Engineer: The target is a recombinase-like domain-containing protein from Alphaproteobacteria, possibly a single domain of it: MKKPFIPYNETHQTRCREPDPYENLIGDALEAAFARGATTLGGILPVLVERDIPAPDGGAWSEASLAAELARLAA

The starting binder is a nanobody, numbered sequentially along its chain: EVQLVESGGGLVQTGDSLRLSCAASGSLSGVVWSAWFRQAPGKQRELVARVNSRDETKYADFAKVRFTISRDTAKQTVYLQMSSLRPEDTAVYYCAVLKVFRGYWGQGTQVTVSS

The predicted pose of the binder on its target:
């Protein structure tokens, strides 16, 4: 299914901050992990793999790279 | 370490509004996101809403018109304003916070909506 066109100025939003599409994918995986009771790095990581979400560098996830990404998102 | 305590639940009637609060015993600054989940009897726990450190929000489809998540970092509190409540909203509502190395849950607060 094709995703609809995004009709608005994504790069020049004035007030509302729109989430990065990658950040949305990560967020969805994190919420799925929480829903099934997995709240540690080791429990979250398999959910990212199940959803075929690559680490930010395009490679495989590790607990270290997951913690680094969460720290970036928390900043 | 963060401890989360939900309050504000109770028995209400269809159409009522209710505000849930989640008090944190630790800083809510620097979290990845704060969220409300709910679990009805016999069902899996599901997201209601989440808000990240930049105040960007996401809502489940059932919530996006009727519910509002917010946070007050000065009071270390996360809120869920619920309006136009329906019997199918009956559930235990859980506060959750994700920090870099792990997530935290509250004990839950019961919301019961009668017809």
């Amino acid at each position: 299914m094709k995703k609809p066109f995004i009709p608005y100025n994504e790069t020049h939003q004035t007030r509302c901050r729109e989430p990065d599409p990658y950040e949305n994918l990560i967020g969805d995986a994190l919420e799925a992990a929480f829903a099934r009771g997995a709240t540690t790095l080791g429990g979250i990581l398999p959910v990212l793999v199940e959803r075929d979400i690559p680490a930010p560098d395009g490679g495989a996830w590790s607990e270290a790279s997951l913690a680094a990404e969460l720290a970036r998102l928390a900043a | 370490e963060v401890q989360l305590v939900e309050s504000g639940g109770g028995l209400v009637q269809t159409g009522d509004s209710l505000r849930l609060s989640c008090a944190a015993s630790g800083s809510l600054s620097g979290v990845v996101w704060s969220a409300w989940f709910r679990q009805a009897p016999g069902k899996q726990r599901e997201l209601v809403a989440r808000v990240n450190s930049r105040d960007e929000t996401k809502y489940a489809d059932f919530a996006k018109v009727r519910f509002t998540i917010s946070r007050d970092t000065a009071k270390q509190t996360v809120y869920l304003q619920m309006s136009s409540l329906r019997p199918e909203d009956t559930a235990v509502y859980y506060c959750a916070v994700l920090k870099v190395f792990r997530g935290y849950w509250g004990q839950g607060t019961q919301v019961t909506v009668s017809s």

Analyst: All structures and binding changes here are computed predictions, not laboratory measurements.

Engineer: The first mutant changes the binder's Asp55 to Thr in CDR2 and Phe101 to Tyr in CDR3. What happens?

Analyst: Asp55 has no lasting contact, while Phe101 rests against the target's Ala67. The pair is predicted to stabilize the complex and becomes the incumbent, the design to beat. Tyr101 keeps the Ala67 contact and Thr55 still has no steady partner, so the contacts don't explain the gain.

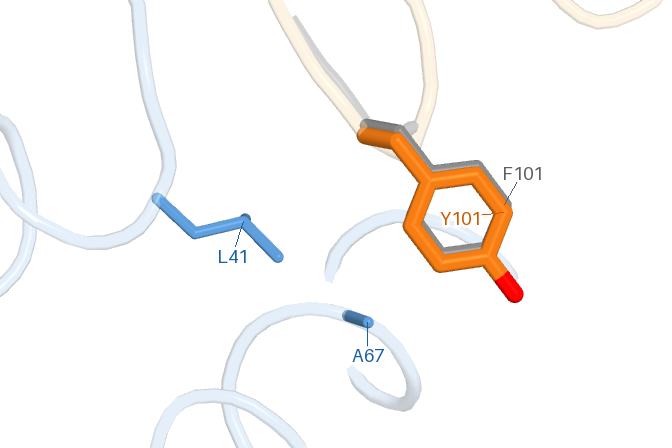
Phe101 to Tyr near the target's Leu41 and Ala67, with the old side chain gray, the new one orange and target residues blue. Each close-up shows one of several predicted models, with close polar atoms joined by dashes; the text follows the consensus of the predictions, so the two can differ.

Engineer: What about Gly30 to Asn in CDR1, with Ser53 to Tyr in CDR2?

Analyst: Gly30 grazes the target's Ala74. Ser53 touches that alanine and hydrogen-bonds to the backbone of Leu73. This mutant is predicted to destabilize the complex. Asn30 stays peripheral, and Tyr53 lies against the target's Leu73 and Ala75 without the hydrogen bond. That loss may matter, though either mutation could be responsible.

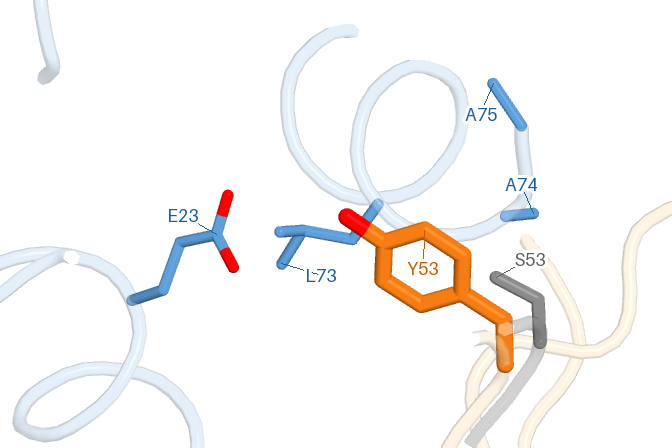
Ser53 to Tyr beside the target's Glu23, Leu73, Ala74 and Ala75.

Engineer: And Tyr101 to Lys with Tyr104 to Val, both in CDR3?

Analyst: Tyr101 sits on the target's Ala67, and Tyr104 brushes its Phe34. The prediction is a less stable complex. Lys101 only skims the target's Leu41, and Val104 has no steady contact. Removing both rings plausibly leaves less nonpolar surface buried.

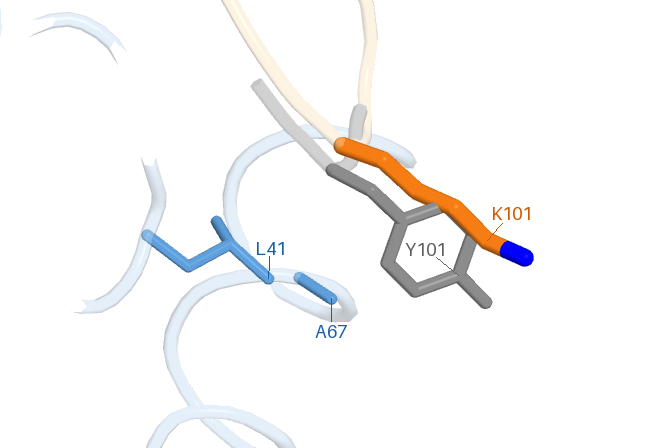
Tyr101 to Lys, shown with the target's Leu41 and Ala67.

Engineer: Suppose Gly30 goes to Leu, and Ala96 to Gln in CDR3.

Analyst: Gly30 lies at the fringe by the target's Ala74, and Ala96 meets its Phe34. Predicted stability is about the same, so the incumbent stays. Both new residues keep those partners. Other contacts reshuffle: the binder's Ser53 gains a hydrogen bond to the Ala74 backbone, for example, while its Arg50 loses a salt bridge to the target's Asp28. Gains and losses may cancel.

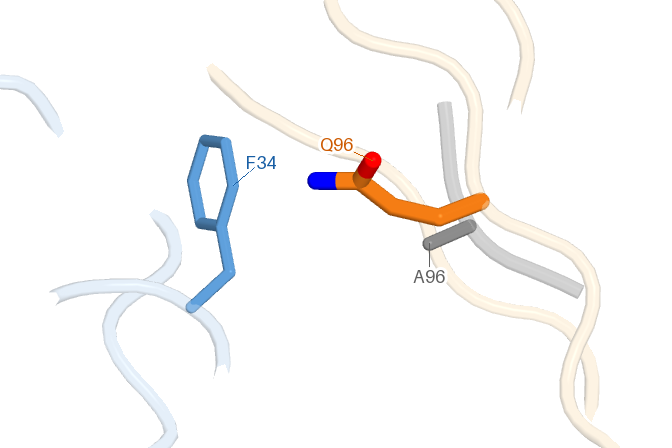
Ala96 to Gln next to the target's Phe34.

Engineer: How does Val100 to Met fare on its own?

Analyst: This CDR3 valine nestles against Ala67, Leu70 and Ala71 on a target helix. The mutation is predicted to destabilize the complex. Methionine reaches Ala71 and Ala74 but leaves Ala67 and Leu70, suggesting that a compact side chain fits this shallow patch better.

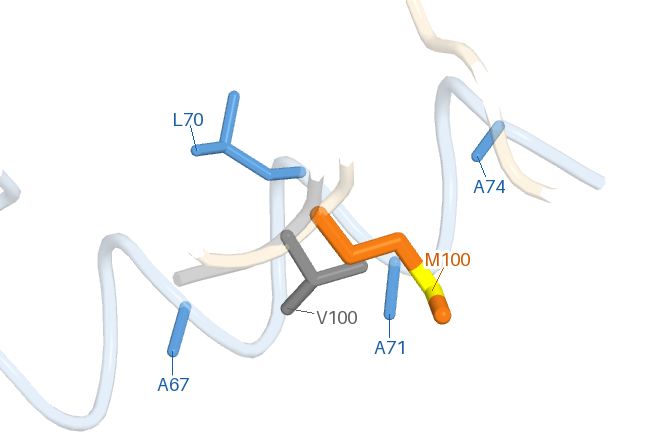
Val100 to Met along the target's Ala67, Leu70, Ala71 and Ala74.

Engineer: Next is Val32 to Phe in CDR1, with Arg102 to Gln in CDR3.

Analyst: Val32 contacts the target's Leu70 and Leu73, whereas Arg102 only grazes its Thr39. Together the mutations are predicted to destabilize the complex greatly. Phe32 keeps both leucines and adds the target's Leu30, and Gln102 remains marginal. The binder's Ser53, however, loses its hydrogen bond to Leu73. The bulky ring may be wedging the surfaces apart.

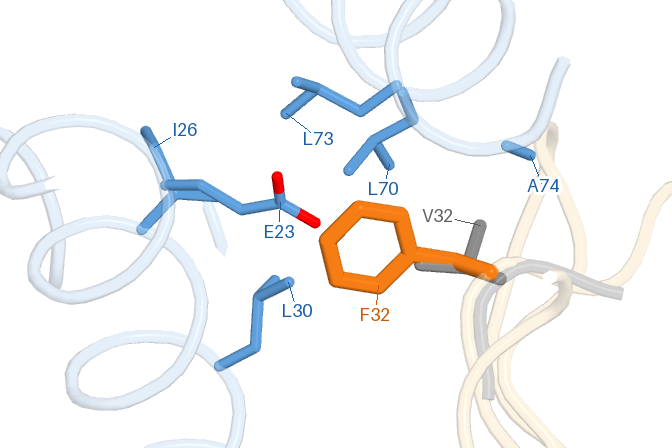
Val32 to Phe among the target's Ile26, Leu30, Leu70, Leu73 and neighbors.

Engineer: What does Arg102 to Gln do alone?

Analyst: The arginine has just that light touch on the target's Thr39. Replacing it is predicted to destabilize the complex, though less than the pair does, which implicates Phe32 in the extra damage. Gln102 grazes Thr39 too, and the binder's Tyr101 even gains the target's Leu41. Contacts don't explain the loss, but arginine's positive charge might help at a distance against this acidic target.

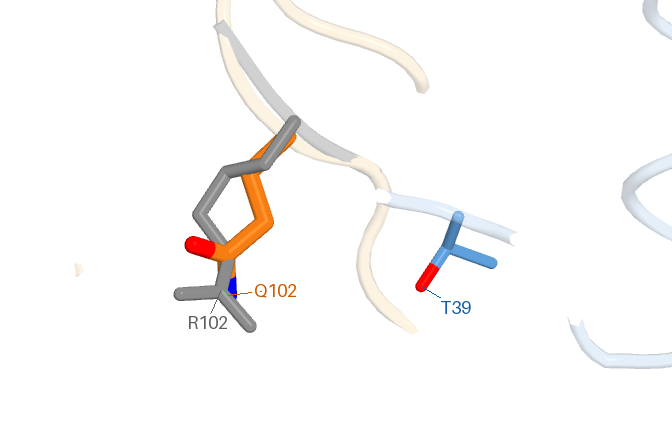
Arg102 to Gln near the target's Thr39.

Engineer: Then Glu56 to Ile in CDR2, with Arg102 to Glu?

Analyst: Both old residues make only glancing contact, Glu56 with the target's Arg17 and Arg102 with its Thr39. A destabilized complex is predicted. Ile56 settles against Arg17, while Glu102 stays at the margin. The result fits a preference for positive charge at 102, though the isoleucine's share is unknown.

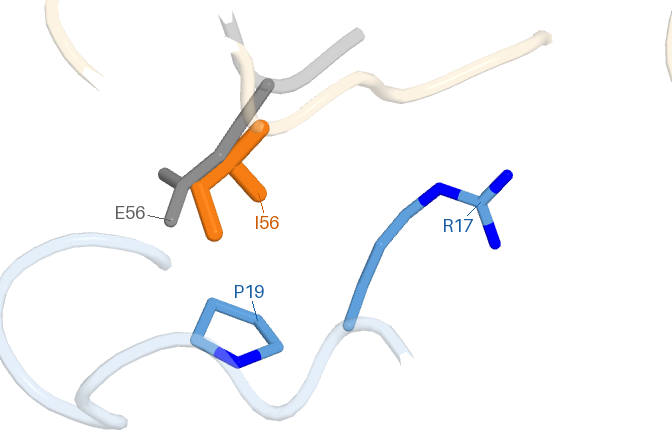
Glu56 to Ile by the target's Arg17 and Pro19.

Engineer: What if Val100 goes to Tyr and Tyr101 to Trp?

Analyst: Val100 covers the target's Ala67, Leu70 and Ala71, and Tyr101 shares Ala67. The larger rings are predicted to destabilize the complex. Trp101 holds Ala67 and adds the target's Leu41, but Tyr100 retains only Ala71. As with methionine, losing valine's close fit may outweigh contacts gained elsewhere.

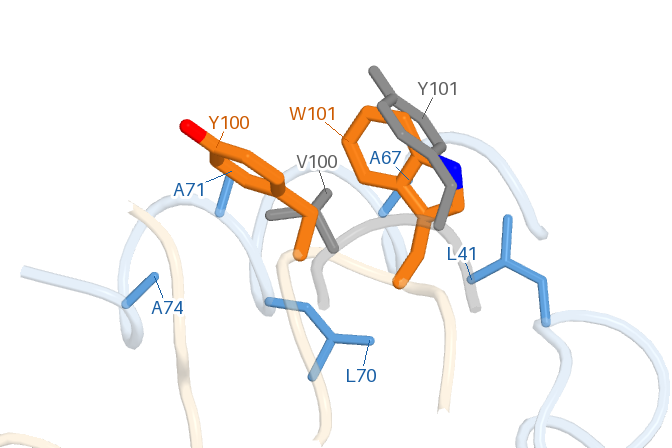
Val100 to Tyr and Tyr101 to Trp facing the target's Leu41, Ala67, Leu70, Ala71 and Ala74.

Engineer: How about Leu98 to Phe with Arg102 to Ser, both in CDR3?

Analyst: Leu98 lies against the target's Leu30 and Phe34, and Arg102 skims its Thr39. The complex is predicted to lose stability. Phe98 extends to the target's Ile44 and Leu70, and Ser102 still skims Thr39, but the binder's Trp105 comes away from that threonine. Crowding by the ring or loss of the arginine could each account for it.

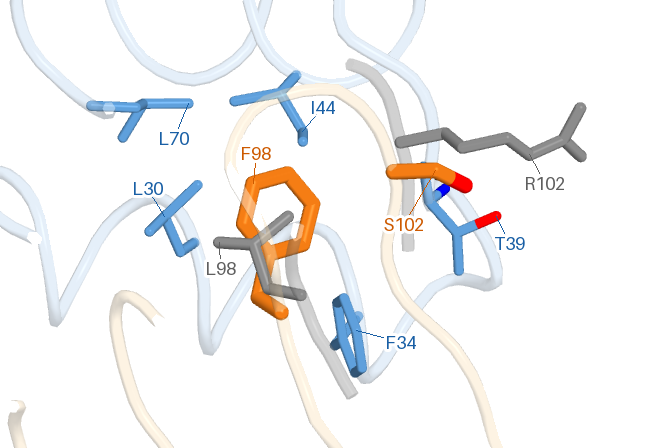
Leu98 to Phe and Arg102 to Ser with the target's Leu30, Phe34, Thr39, Ile44 and Leu70.

Engineer: And Val32 to Met by itself?

Analyst: Val32 sits against the target's Leu70 and Leu73. This mutation is predicted to destabilize the complex severely. Met32 keeps Leu73 and stretches toward the target's Ile26 and Leu30, while both it and the binder's Val100 lose Leu70. Together with the phenylalanine result, this suggests little room for anything larger than valine.

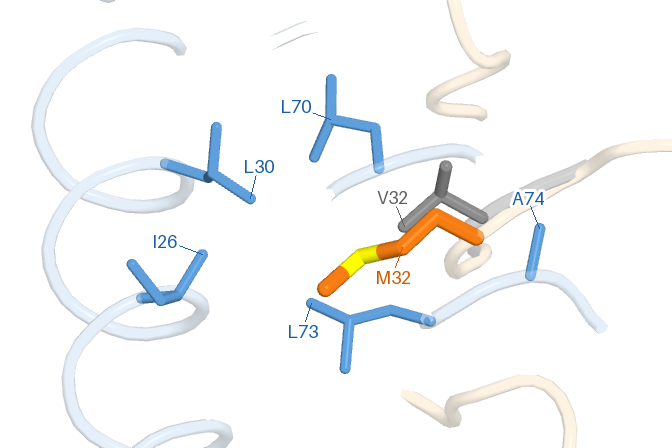
Val32 to Met amid the target's Ile26, Leu30, Leu70, Leu73 and Ala74.

Engineer: What about its CDR1 neighbor, Trp33 to Met?

Analyst: Trp33 leans on the target's Leu30 and Phe34. The swap is predicted to stabilize the complex, making this mutant the incumbent. Met33 keeps both partners, while the binder's Val32 gains the target's Ala74 and its Tyr101 gains Leu41. A slimmer, flexible side chain probably lets the surrounding loops settle closer.

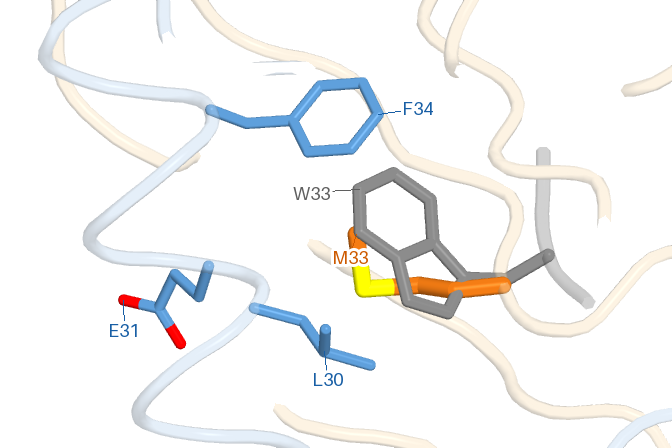
Trp33 to Met opposite the target's Leu30, Glu31 and Phe34.

Engineer: Now Lys58 to Asn in CDR2, with Gly103 to Thr in CDR3.

Analyst: Lys58 forms salt bridges with the target's Asp28 and Glu31, and Gly103 makes a backbone-to-backbone hydrogen bond with its Thr39. The predicted destabilization is large. No reliable binding arrangement emerges, so new contacts can't be described. Asparagine cannot form salt bridges, and threonine may disturb a backbone shape that glycine allows, but their effects can't be separated.

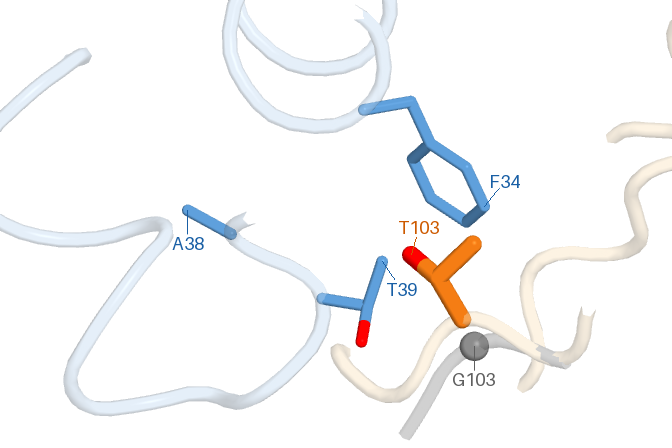
Gly103 to Thr, overlaid on the earlier design's pose, near the target's Phe34, Ala38 and Thr39.

Engineer: What happens with Ser53 to Tyr and Thr57 to Pro, both in CDR2?

Analyst: Ser53 still touches the target's Ala74 and bonds to its Leu73 backbone, while Thr57 has no steady partner. This combination is predicted to stabilize the complex and takes over as incumbent. The binder shifts position. Tyr53 now hydrogen-bonds to the backbone of the target's Glu23 and Gly27 and lies against Glu23 and Leu73. The binder's Thr55 meets the target's Arg17 and Pro19, and its Arg54 trades a salt bridge with Glu23 for a bond to the Ala75 backbone.

Pro57 makes no steady contact but may stiffen the loop. Tyr53 fared differently alongside Asn30, before Met33 and Pro57 were present, so its value may depend on context.

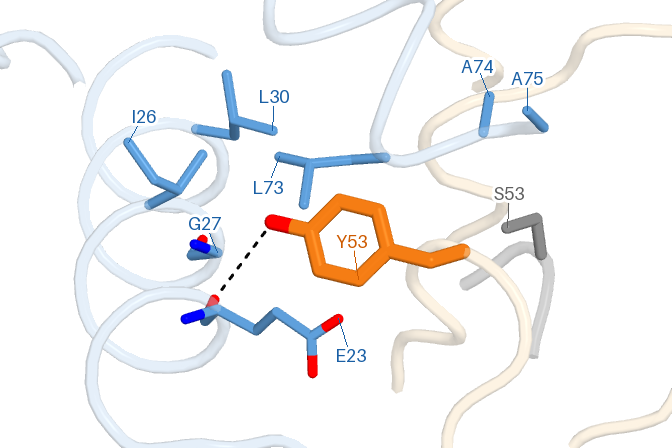
Ser53 to Tyr among the target's Glu23, Gly27, Leu73 and surrounding residues.

Engineer: Does Leu98 to Ile make a difference?

Analyst: In the incumbent, Leu98 reaches the target's Leu30, Phe34 and Ile44. The mutation is predicted to destabilize the complex sharply. Ile98 no longer reaches Ile44, the binder's Met33 loses Phe34, and its Trp105 loses the target's Thr39. Isoleucine is the same size but branches nearer the backbone, which likely upsets the whole cluster.

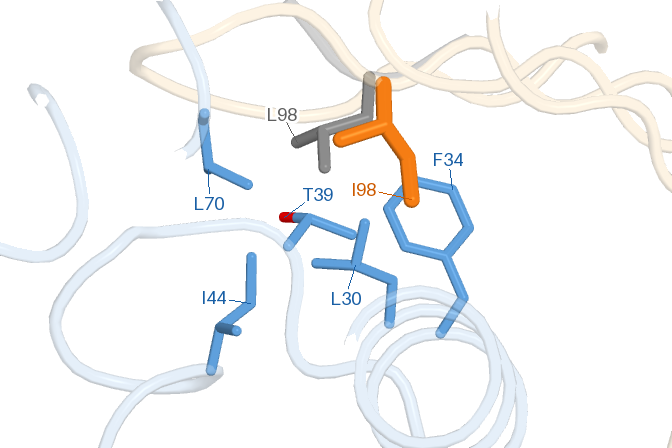
Leu98 to Ile within the target's Leu30, Phe34, Thr39, Ile44 and Leu70.

Engineer: And Ala96 to Thr with Val100 to Arg?

Analyst: Ala96 touches the target's Phe34, and Val100 now contacts only its Ala67 and Ala71. Predicted stability is essentially unchanged, and the incumbent is kept. Thr96 holds Phe34, Arg100 keeps just Ala71, and the binder's Tyr101 loses the target's Leu41. With Leu70 already out of reach, valine may matter less, or the added charge may compensate.

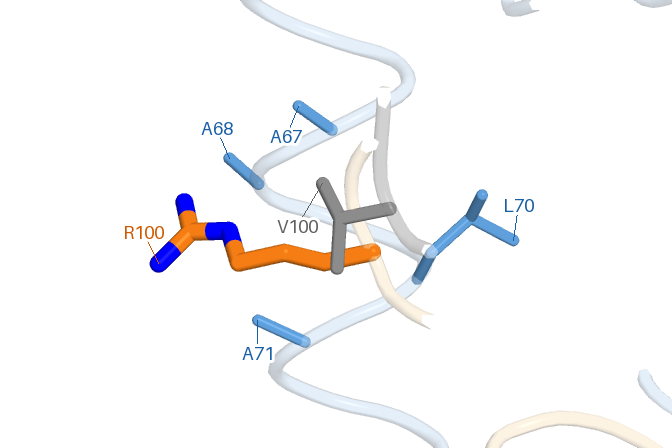
Val100 to Arg beside the target's Ala67, Ala68, Leu70 and Ala71.

Engineer: What about Tyr53 to Trp with Thr55 to Lys?

Analyst: Tyr53 bonds to the backbone of the target's Glu23 and Gly27, and Thr55 lies along its loop of Arg17, Glu18 and Pro19. These mutations are predicted to destabilize the complex. The binder shifts again. Trp53 touches more of the helix and bonds to Glu23, but loses the Gly27 hydrogen bond. Lys55 has no steady partner, and the binder's Glu56 loses its backbone bond to Arg17. Letting go of that target loop is a plausible cause.

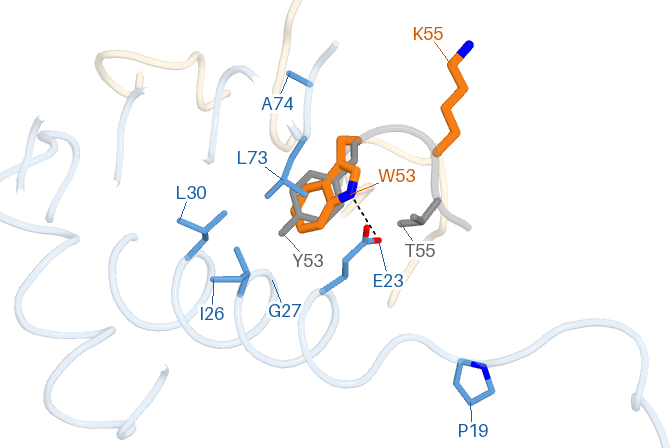
Tyr53 to Trp and Thr55 to Lys near the target's Pro19, Glu23, Ile26, Gly27 and Leu73.

Engineer: What if Tyr101 goes back to Phe?

Analyst: Tyr101 spans the target's Leu41 and Ala67. The reversion is predicted to leave stability much as it is, so tyrosine stays. Phe101 keeps Ala67 without Leu41, suggesting that neither this contact nor the hydroxyl adds much here.

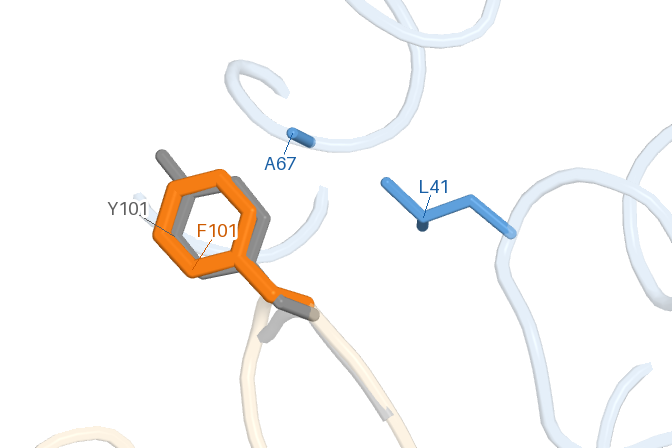
Tyr101 to Phe with the target's Leu41 and Ala67.

Engineer: Which design comes out best overall?

Analyst: The incumbent carrying Trp33 to Met, Ser53 to Tyr, Asp55 to Thr, Thr57 to Pro and Phe101 to Tyr. It is predicted to form a far more stable complex than the starting nanobody, with a confidently modelled interface.

Its sequence is: EVQLVESGGGLVQTGDSLRLSCAASGSLSGVVMSAWFRQAPGKQRELVARVNYRTEPKYADFAKVRFTISRDTAKQTVYLQMSSLRPEDTAVYYCAVLKVYRGYWGQGTQVTVSS

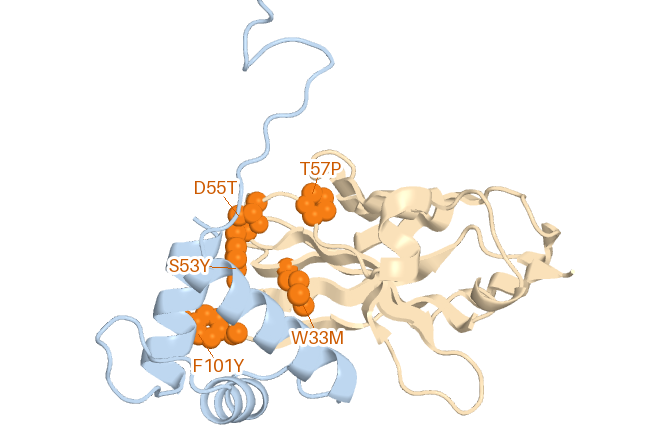
The final complex, with the target pale blue, the binder pale orange and side chains that differ from the start as orange spheres.

Engineer: So what does this target want from a binder?

Analyst: The predictions favor closely fitted nonpolar side chains. The binder's Met33 and Leu98 cover the target's Leu30 and Phe34, with framework Phe37 and Trp105 also meeting Phe34, and a small Val32 sits against Leu70. An aromatic ring at binder position 101 suits the target's Ala67, while position 96 appears tolerant.

Around that core, the favored design pairs its Arg50 and Lys58 with the target's Asp28 and Glu31, and keeps Gly103 bonded to the Thr39 backbone, though none of these is tested alone. In CDR2, Tyr53 accompanied by Pro57 reaches the target's helix backbone, with Thr55 along the neighboring loop.

On the binder, the predictions argue against enlarging Val32, swapping Leu98 even for isoleucine, removing Arg102, or changing Lys58 and Gly103 together. Added bulk at position 100 brings no predicted gain. Across these mutants, fit appears to matter more than touching additional target residues.